Reading a nanobody interface with a TOBE domain protein

The target is a TOBE domain-containing protein from Bradyrhizobium, and the binder is a nanobody, numbered sequentially along its chain. All structures and binding effects here are predicted by computation, and none is measured.

Target sequence: MAEFIGESNLICGRVTGGGRITMTGNRSIAVPAGAWDEGSELTLMVRPEKIRLAGAHDTVADGVNDLSGEVASVSFVGGMTRVTVKVENSLTITAKMMSERAESRVQPGAPVRLCWSPTDMVVLKE

Starting design: EVQLVESGGGLVQAGGSLRLSCVASGIDIRDIRLAWYRQPPGNERDWVATIFRKVRLYADSVKGRFTVSRDNAKNTLYLQMNSLEPEDTATYYCWDKNNVIWGQGTLVTVSS

A model of the two together, with the target as the first chain:
């Protein structure tokens, strides 16, 4: 198995309590547990392979991040499918999955939900 | 219109150094996510480095040898490549993740 470490997603926002940050577009996400001061800014990383694409009717578990966006591009590289999703003007998130598991109807312009566990995120301290 | 233009590629001997530049126009690079990728001959594009605000991330294969940086006044992204080896031979691209825009690339050839 190749451990191909690709580009990671970087997300930033301000701590707003309850284990969450609020991003520039006023959307919020859950972040890893920690002693975060309200009002401070966090930068977090999440690998594309940790992000799942979900359809409008899919059930998402409690505590899992669930962020709507629009597909900007789809590419196929080495048996993997890379989907880049525009969430807001200042944030584009990439999901990566094996091509046999990629939904064939995902195309640029399509609405999609991005789902990931906050425990798969890493807080960057600088 | 957003454009990214890479430069600084060329032929260099193993052990040498090279600095690549990526000049952006149509956007302000201050608060966007920018990355370097490279495509070795006959292979897929591989991620090299990412810069966002104070965060710098590197692929394991280049860690300690390559440094990404930027000059906000010149709207330019840099990749300093030291201790180059033949395996670093590739076309190097800069990528603007927010706008999903690639540059046209600059070729680096490392000879033994």

In the starting design, the binder's CDR2 residues Phe52, Val55 and Leu57 gather around the target's Leu10, while Arg53 forms a salt bridge with target Glu41. Arg33 in CDR1 hydrogen-bonds to the backbone of target Leu10 and Ser90. From CDR3, Lys97 reaches target Glu7, Asn9, Thr92 and Thr94, and Asn98 bonds to Ser90 and Thr92. Framework Tyr37 and Trp47 meet the target's loop around Glu7. Each design edits the template, meaning the best binder so far, and is compared with it.

We begin in CDR2, with valine in place of Thr50, histidine in place of Phe52 and glutamate in place of Leu57. Predicted affinity is severely compromised, and no reliable pose emerges. Phe52 and Leu57 both cover target Leu10 in the template, so polar replacements plausibly suit that greasy surface poorly, though the three edits cannot be separated.

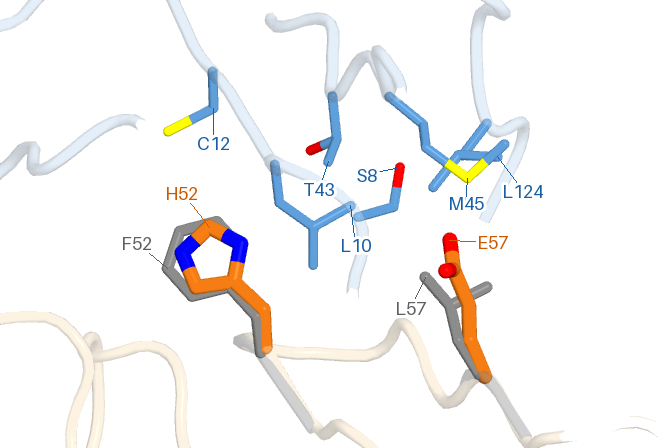
Histidine at 52 and glutamate at 57 are laid onto the earlier pose near target Leu10, Cys12 and Thr43, with old side chains gray, new ones orange and target residues blue. In every panel, a dashed line is a polar contact in that particular model; a bond that most other predictions lack is treated as absent in the text.

The next design has histidine in place of Asn98. The modelled hold is neither tighter nor looser. Asparagine bonds to target Ser90 and Thr92; histidine keeps a bond to Thr92, adds one to the Asn89 backbone and rests against Lys86 and Ser90. The pose shifts and binder Arg33 changes backbone partners, so gains and losses may cancel. Asn98 stays.

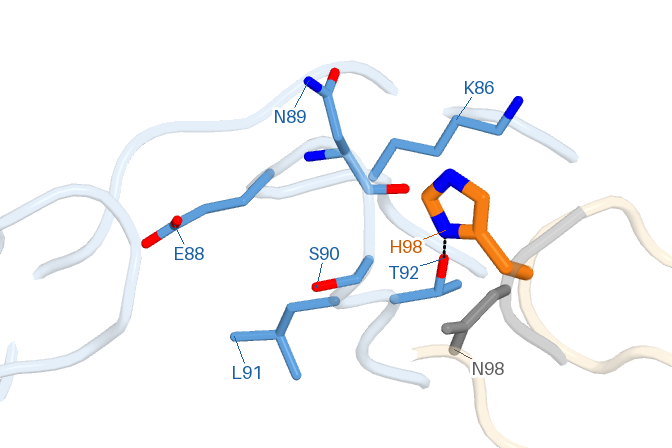
Histidine at 98 is shown with target Lys86, Asn89, Ser90 and Thr92.

Tyrosine in place of Leu57 and leucine in place of Lys97 shift predicted binding very unfavorably, leaving no dependable pose. Leucine cannot supply lysine's salt bridge to target Glu7 or its side-chain hydrogen bonds, and tyrosine may crowd target Leu10. Either could be responsible.

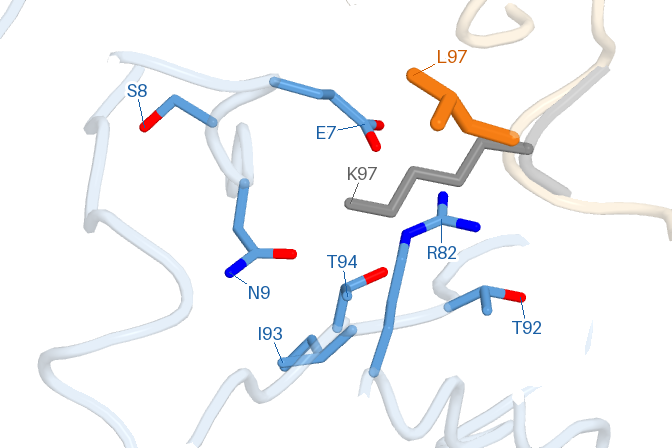
Leucine at 97 is laid onto the earlier pose near target Glu7, Asn9, Thr92 and Thr94.

In this model, alanine in place of Thr50 and tyrosine in place of Phe52 leave the nanobody worse at binding. Position 50 gives up only glancing contacts. Tyrosine still meets target Leu10 and Cys12 but loses Thr43, which suggests that the added hydroxyl is awkward here.

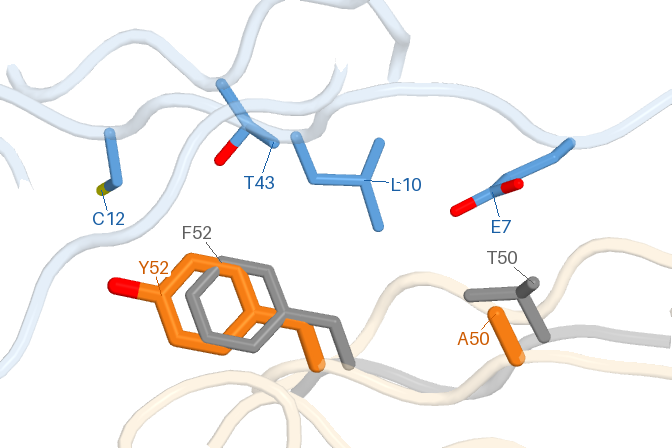
Tyrosine at 52 and alanine at 50 are shown with target Glu7, Leu10, Cys12 and Thr43.

With isoleucine in place of Val55, the modelled complex seems just as tightly bound. The longer side chain keeps target Leu124 and exchanges Leu10 for Thr43 and Glu126. This spot apparently accepts either branched hydrophobic residue, and the template keeps valine.

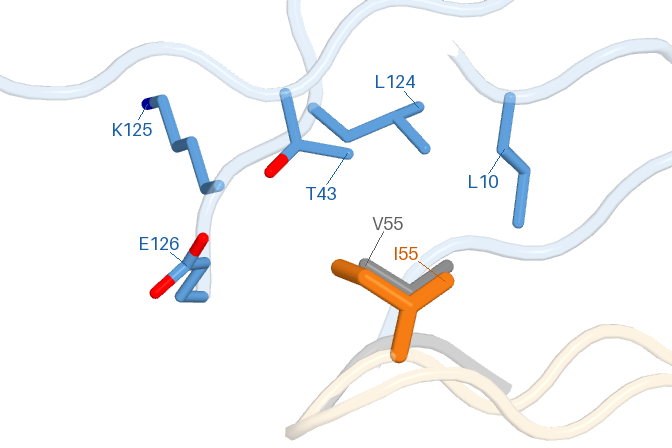
Isoleucine at 55 is shown with target Leu10, Thr43, Leu124 and Glu126.

Asparagine in place of Leu57 and aspartate in place of Asn98 bring a steep decline in predicted affinity, with no trustworthy pose. One edit removes hydrophobic cover from target Leu10, and the other puts a charge beside target Ser90 and Thr92. This pair alone cannot tell us which matters.

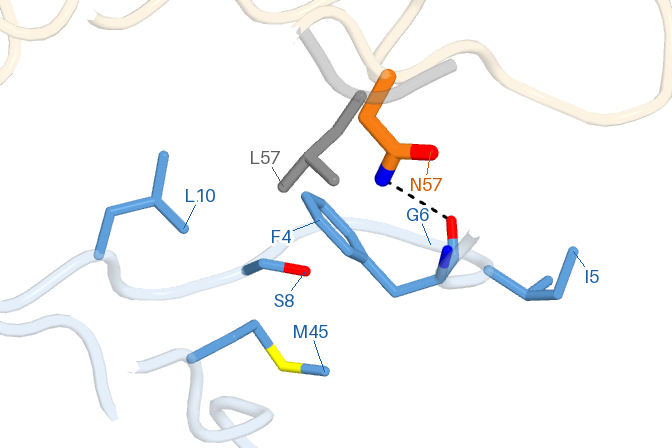
Asparagine at 57 is shown with target Ile5, Ser8 and Leu10.

Now take glutamine in place of Arg33, aspartate in place of Asn98 and leucine in place of Val100. Predicted affinity improves. In a shifted pose, Gln33 lies against target Leu10 without arginine's backbone bonds, Asp98 bonds to target Thr92 through both side chain and backbone, and Leu100 packs against target Thr84, which valine only grazes. Binder Phe52 also gains target Ile11. The credit belongs to the group, and all three edits enter the template. Since aspartate is acceptable here, suspicion for the previous design falls more on Asn57.

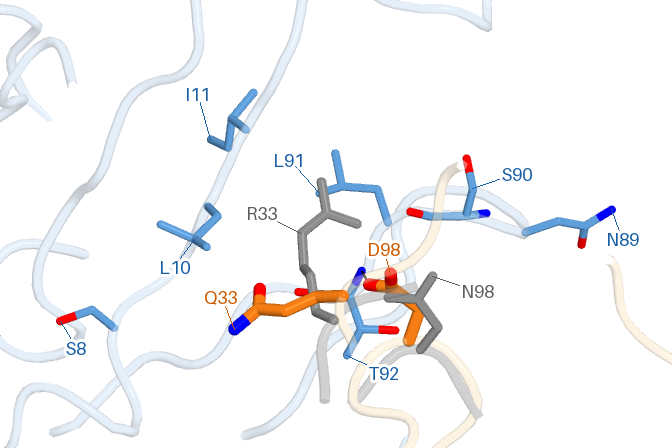
Aspartate at 98 and glutamine at 33 are shown with target Leu10, Ser90, Leu91 and Thr92.

Glutamate in place of both Phe52 and Leu57 makes the predicted hold far looser, and no pose is convincing. The template's Phe52 spans target Leu10, Ile11, Cys12 and Thr43. Burying carboxylates against this largely nonpolar patch would probably cost them their water with little in return.

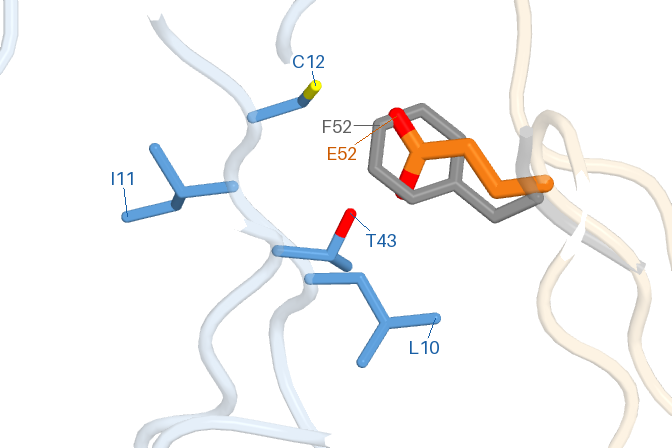
Glutamate at 52 is laid onto the earlier pose beside target Leu10, Ile11, Cys12 and Thr43.

Lysine in place of Asp31, arginine in place of Lys54 and methionine in place of Lys97 shift computed binding sharply for the worse, without a settled pose. Positions 31 and 54 only brush the target. Lys97 bonds to target Asn9 and the Thr92 backbone, so losing its amino group is the likeliest cause, though it is not isolated.

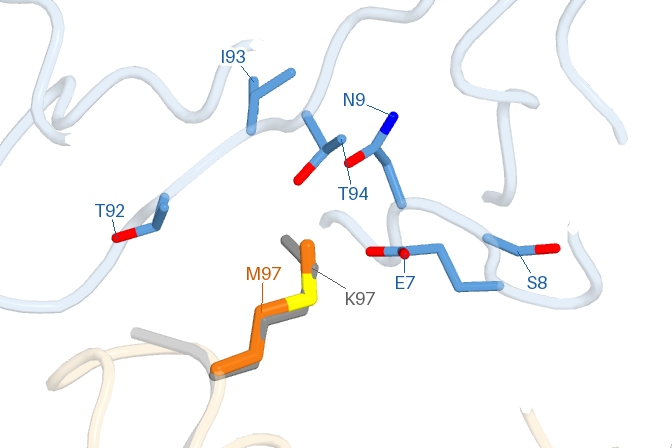
Methionine at 97 is shown with target Glu7, Asn9 and Thr92.

Serine in place of Thr50, histidine in place of Phe52 and isoleucine in place of Leu57 appear to leave the modelled binder much worse at binding. Ser50 remains marginal and Ile57 packs on target Leu10, but His52 keeps only Leu10 of phenylalanine's four partners. The pose moves, and binder Lys97 and Asp98 lose bonds to the target's Thr92 backbone. A smaller, more polar ring may anchor this patch poorly.

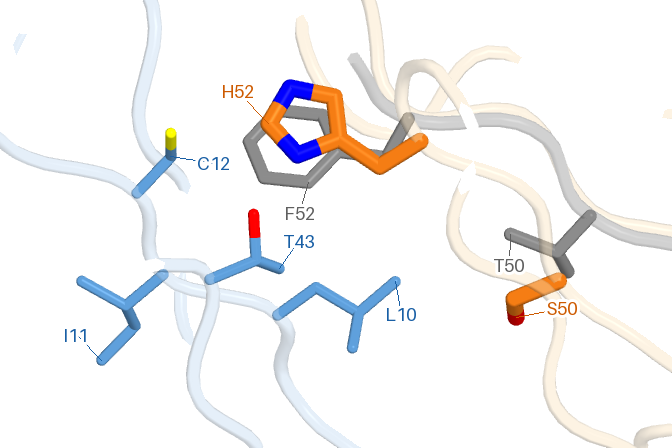
Histidine at 52 and serine at 50 are shown with target Leu10, Ile11, Cys12 and Thr43.

With leucine in place of Ile32 and threonine in place of Arg56, the predicted complex seems more tightly bound. Position 32 loses its contact with target Ser90, and position 56 has no lasting partner before or after. Binder Gln33 gains a bond to the target's Leu10 backbone, so the benefit may be indirect; the edited residues' own contacts do not explain it. Both edits are carried forward.

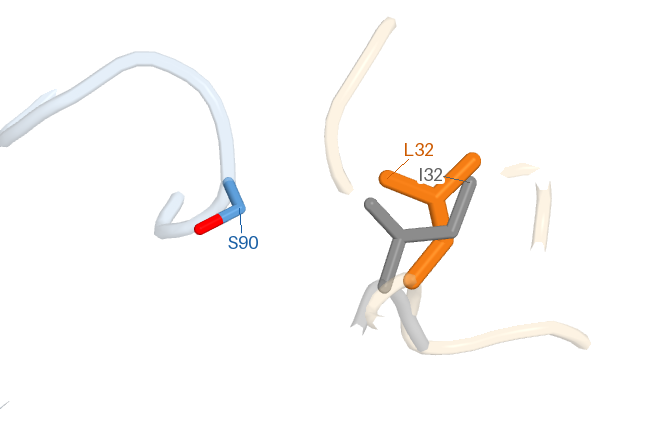
Leucine at 32 is shown with target Ser90.

Isoleucine in place of Arg53, valine in place of Lys97 and phenylalanine in place of Leu100 give a large predicted decline from the template, and no credible pose. The first two remove the groups that pair with target Glu41 and bond to Asn9 and Thr92, while the third adds bulk at target Thr84. Hydrophobic side chains seem poor substitutes for these polar links.

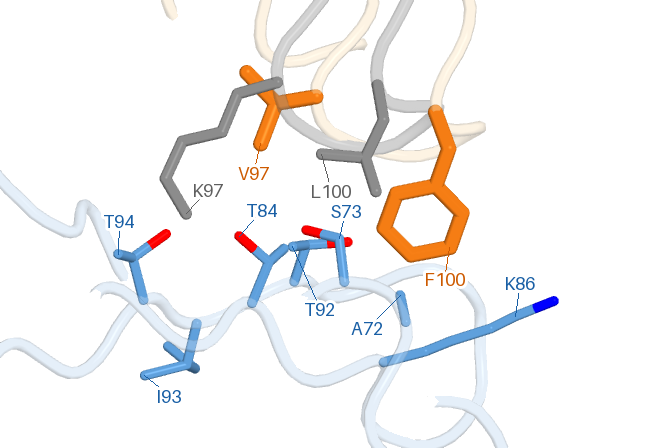
Phenylalanine at 100 and valine at 97 are shown with target Ser73, Thr84 and Thr92.

With leucine in place of Phe52, lysine in place of Arg53 and arginine in place of Asn99, predicted affinity is essentially unaltered. Leu52 retains target Leu10 and Cys12 while losing Ile11 and Thr43, Lys53 preserves the salt bridge to Glu41, and Arg99 only skims the surface. Keeping nonpolar character at 52 and positive charge at 53 may be enough. The template is unchanged.

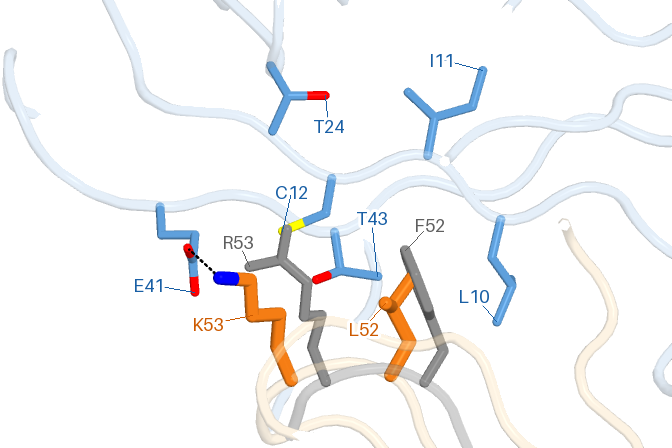
Leucine at 52 and lysine at 53 are shown with target Leu10, Cys12 and Glu41.

Arginine in place of Asn99 and tyrosine in place of Leu100 loosen the modelled hold. Arg99 finds no steady partner, and Tyr100 lies against target Arg82 instead of Thr84. Binder Asp98 also loses a bond to the target's Thr92 backbone, perhaps because the large ring disturbs CDR3.

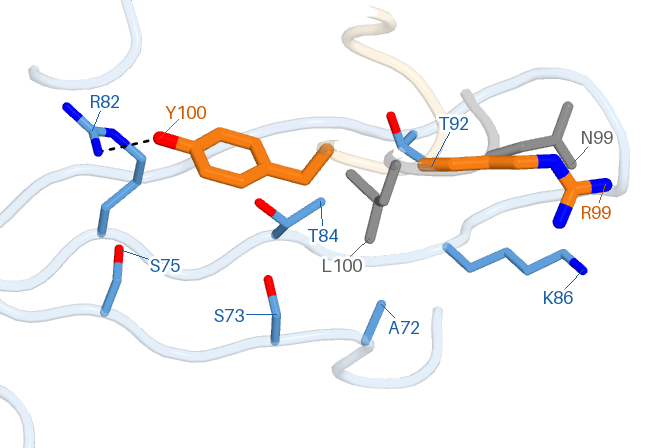
Tyrosine at 100 and arginine at 99 are shown with target Arg82, Thr84 and Lys86.

Glutamine in place of Lys97 shifts predicted binding very unfavorably. It still bonds to target Thr92 but loses Asn9, and binder Gln33, Phe52 and Asp98 each lose a contact. This single edit shows that the model depends on lysine here. Its charge and reach probably matter beyond the Asn9 bond, which the design with Leu52 also loses at no evident cost.

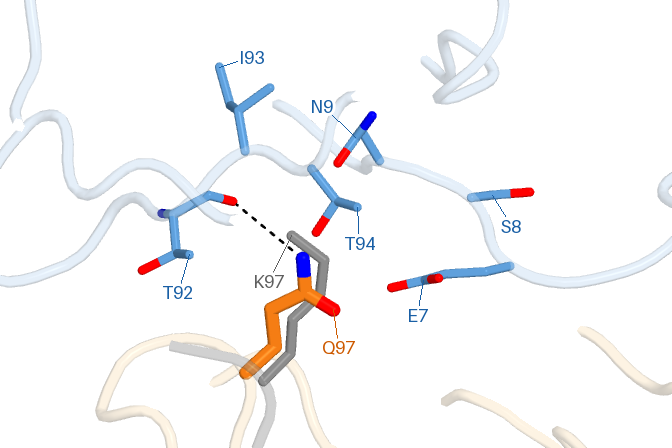
Glutamine at 97 is shown with target Glu7, Asn9 and Thr92.

In this model, glutamine in place of Thr50, tyrosine in place of Leu57 and tryptophan in place of Asp98 leave the binder far worse at binding, with no reliable pose. All three add bulk, two near target Leu10 and one where aspartate bonds to the Thr92 backbone. Crowding is a reasonable guess.

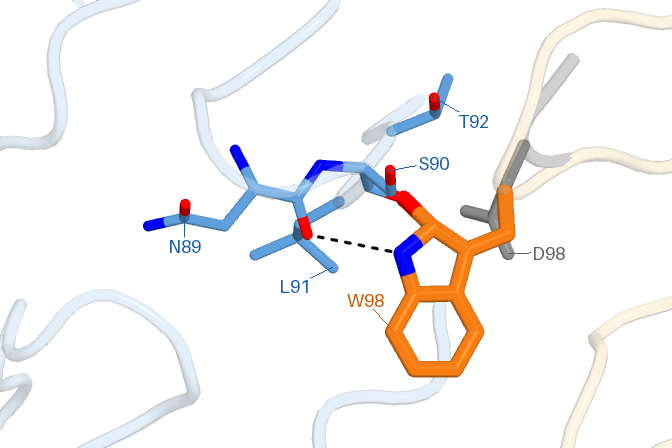
Tryptophan at 98 is shown with target Asn89, Ser90, Leu91 and Thr92.

With glutamate in place of Leu100, the computed complex seems more tightly bound. Leucine only packs against target Thr84; glutamate keeps that packing and adds hydrogen bonds to Ser73 and Thr84. These two hydroxyl-bearing strand residues are natural partners for a carboxylate, which likely explains the gain. Binder Leu32 also picks up target Ser90, and Glu100 joins the template.

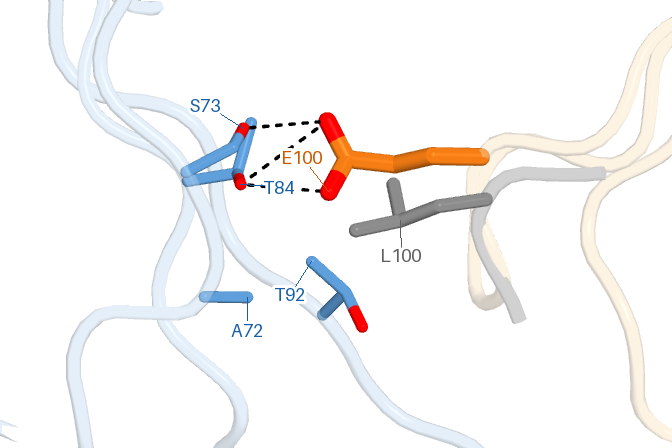
Glutamate at 100 is shown with target Ser73 and Thr84.

Tryptophan in place of Phe52 and leucine in place of Glu100 produce a large decline in predicted affinity. Leucine gives up the bonds to target Ser73 and Thr84 and moves to Thr92. Tryptophan touches the same four target residues as phenylalanine, but the pose shifts and binder Gln33 and Tyr37 lose bonds to the target backbone. The loss exceeds the earlier gain from glutamate, so the larger ring probably contributes.

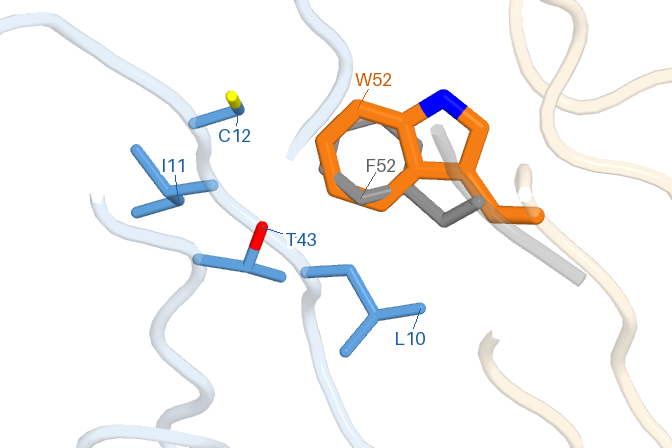
Tryptophan at 52 is shown with target Leu10, Ile11, Cys12 and Thr43.

The best design overall carries Leu32, Gln33, Thr56, Asp98 and Glu100. It is predicted to bind far better than the start, with a confidently modelled interface.

Final design: EVQLVESGGGLVQAGGSLRLSCVASGIDIRDLQLAWYRQPPGNERDWVATIFRKVTLYADSVKGRFTVSRDNAKNTLYLQMNSLEPEDTATYYCWDKDNEIWGQGTLVTVSS

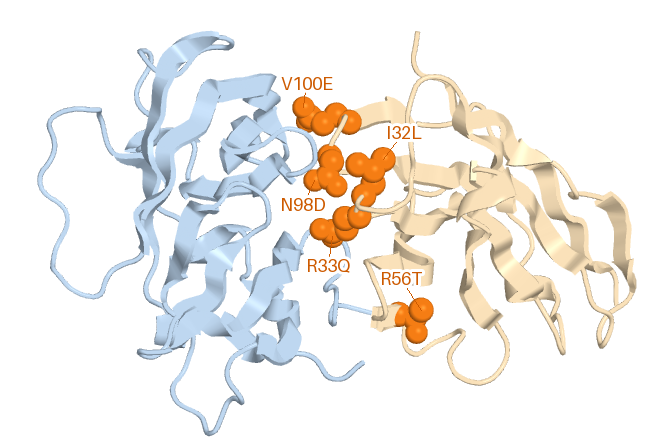
The whole final complex is shown with the target pale blue, the binder pale orange and the side chains that differ from the start as orange spheres.

The predictions favor a binder that covers the target's Leu10 patch with moderately sized nonpolar side chains: phenylalanine at 52, possibly leucine, with valine or isoleucine at 55 and leucine at 57. Around that patch they favor well-placed polar groups. These are a positive residue at 53 for target Glu41, lysine at 97 for Asn9 and Thr92, and glutamate at 100 for Ser73 and Thr84. Gln33 and Asp98 bond to the target backbone, although their individual value is untested, as is that of Leu32 and Thr56.

The predictions argue most directly against replacing Lys97. On the evidence of combined edits, they also disfavor polar or oversized residues at 52 and 57, and large aromatic side chains at 100.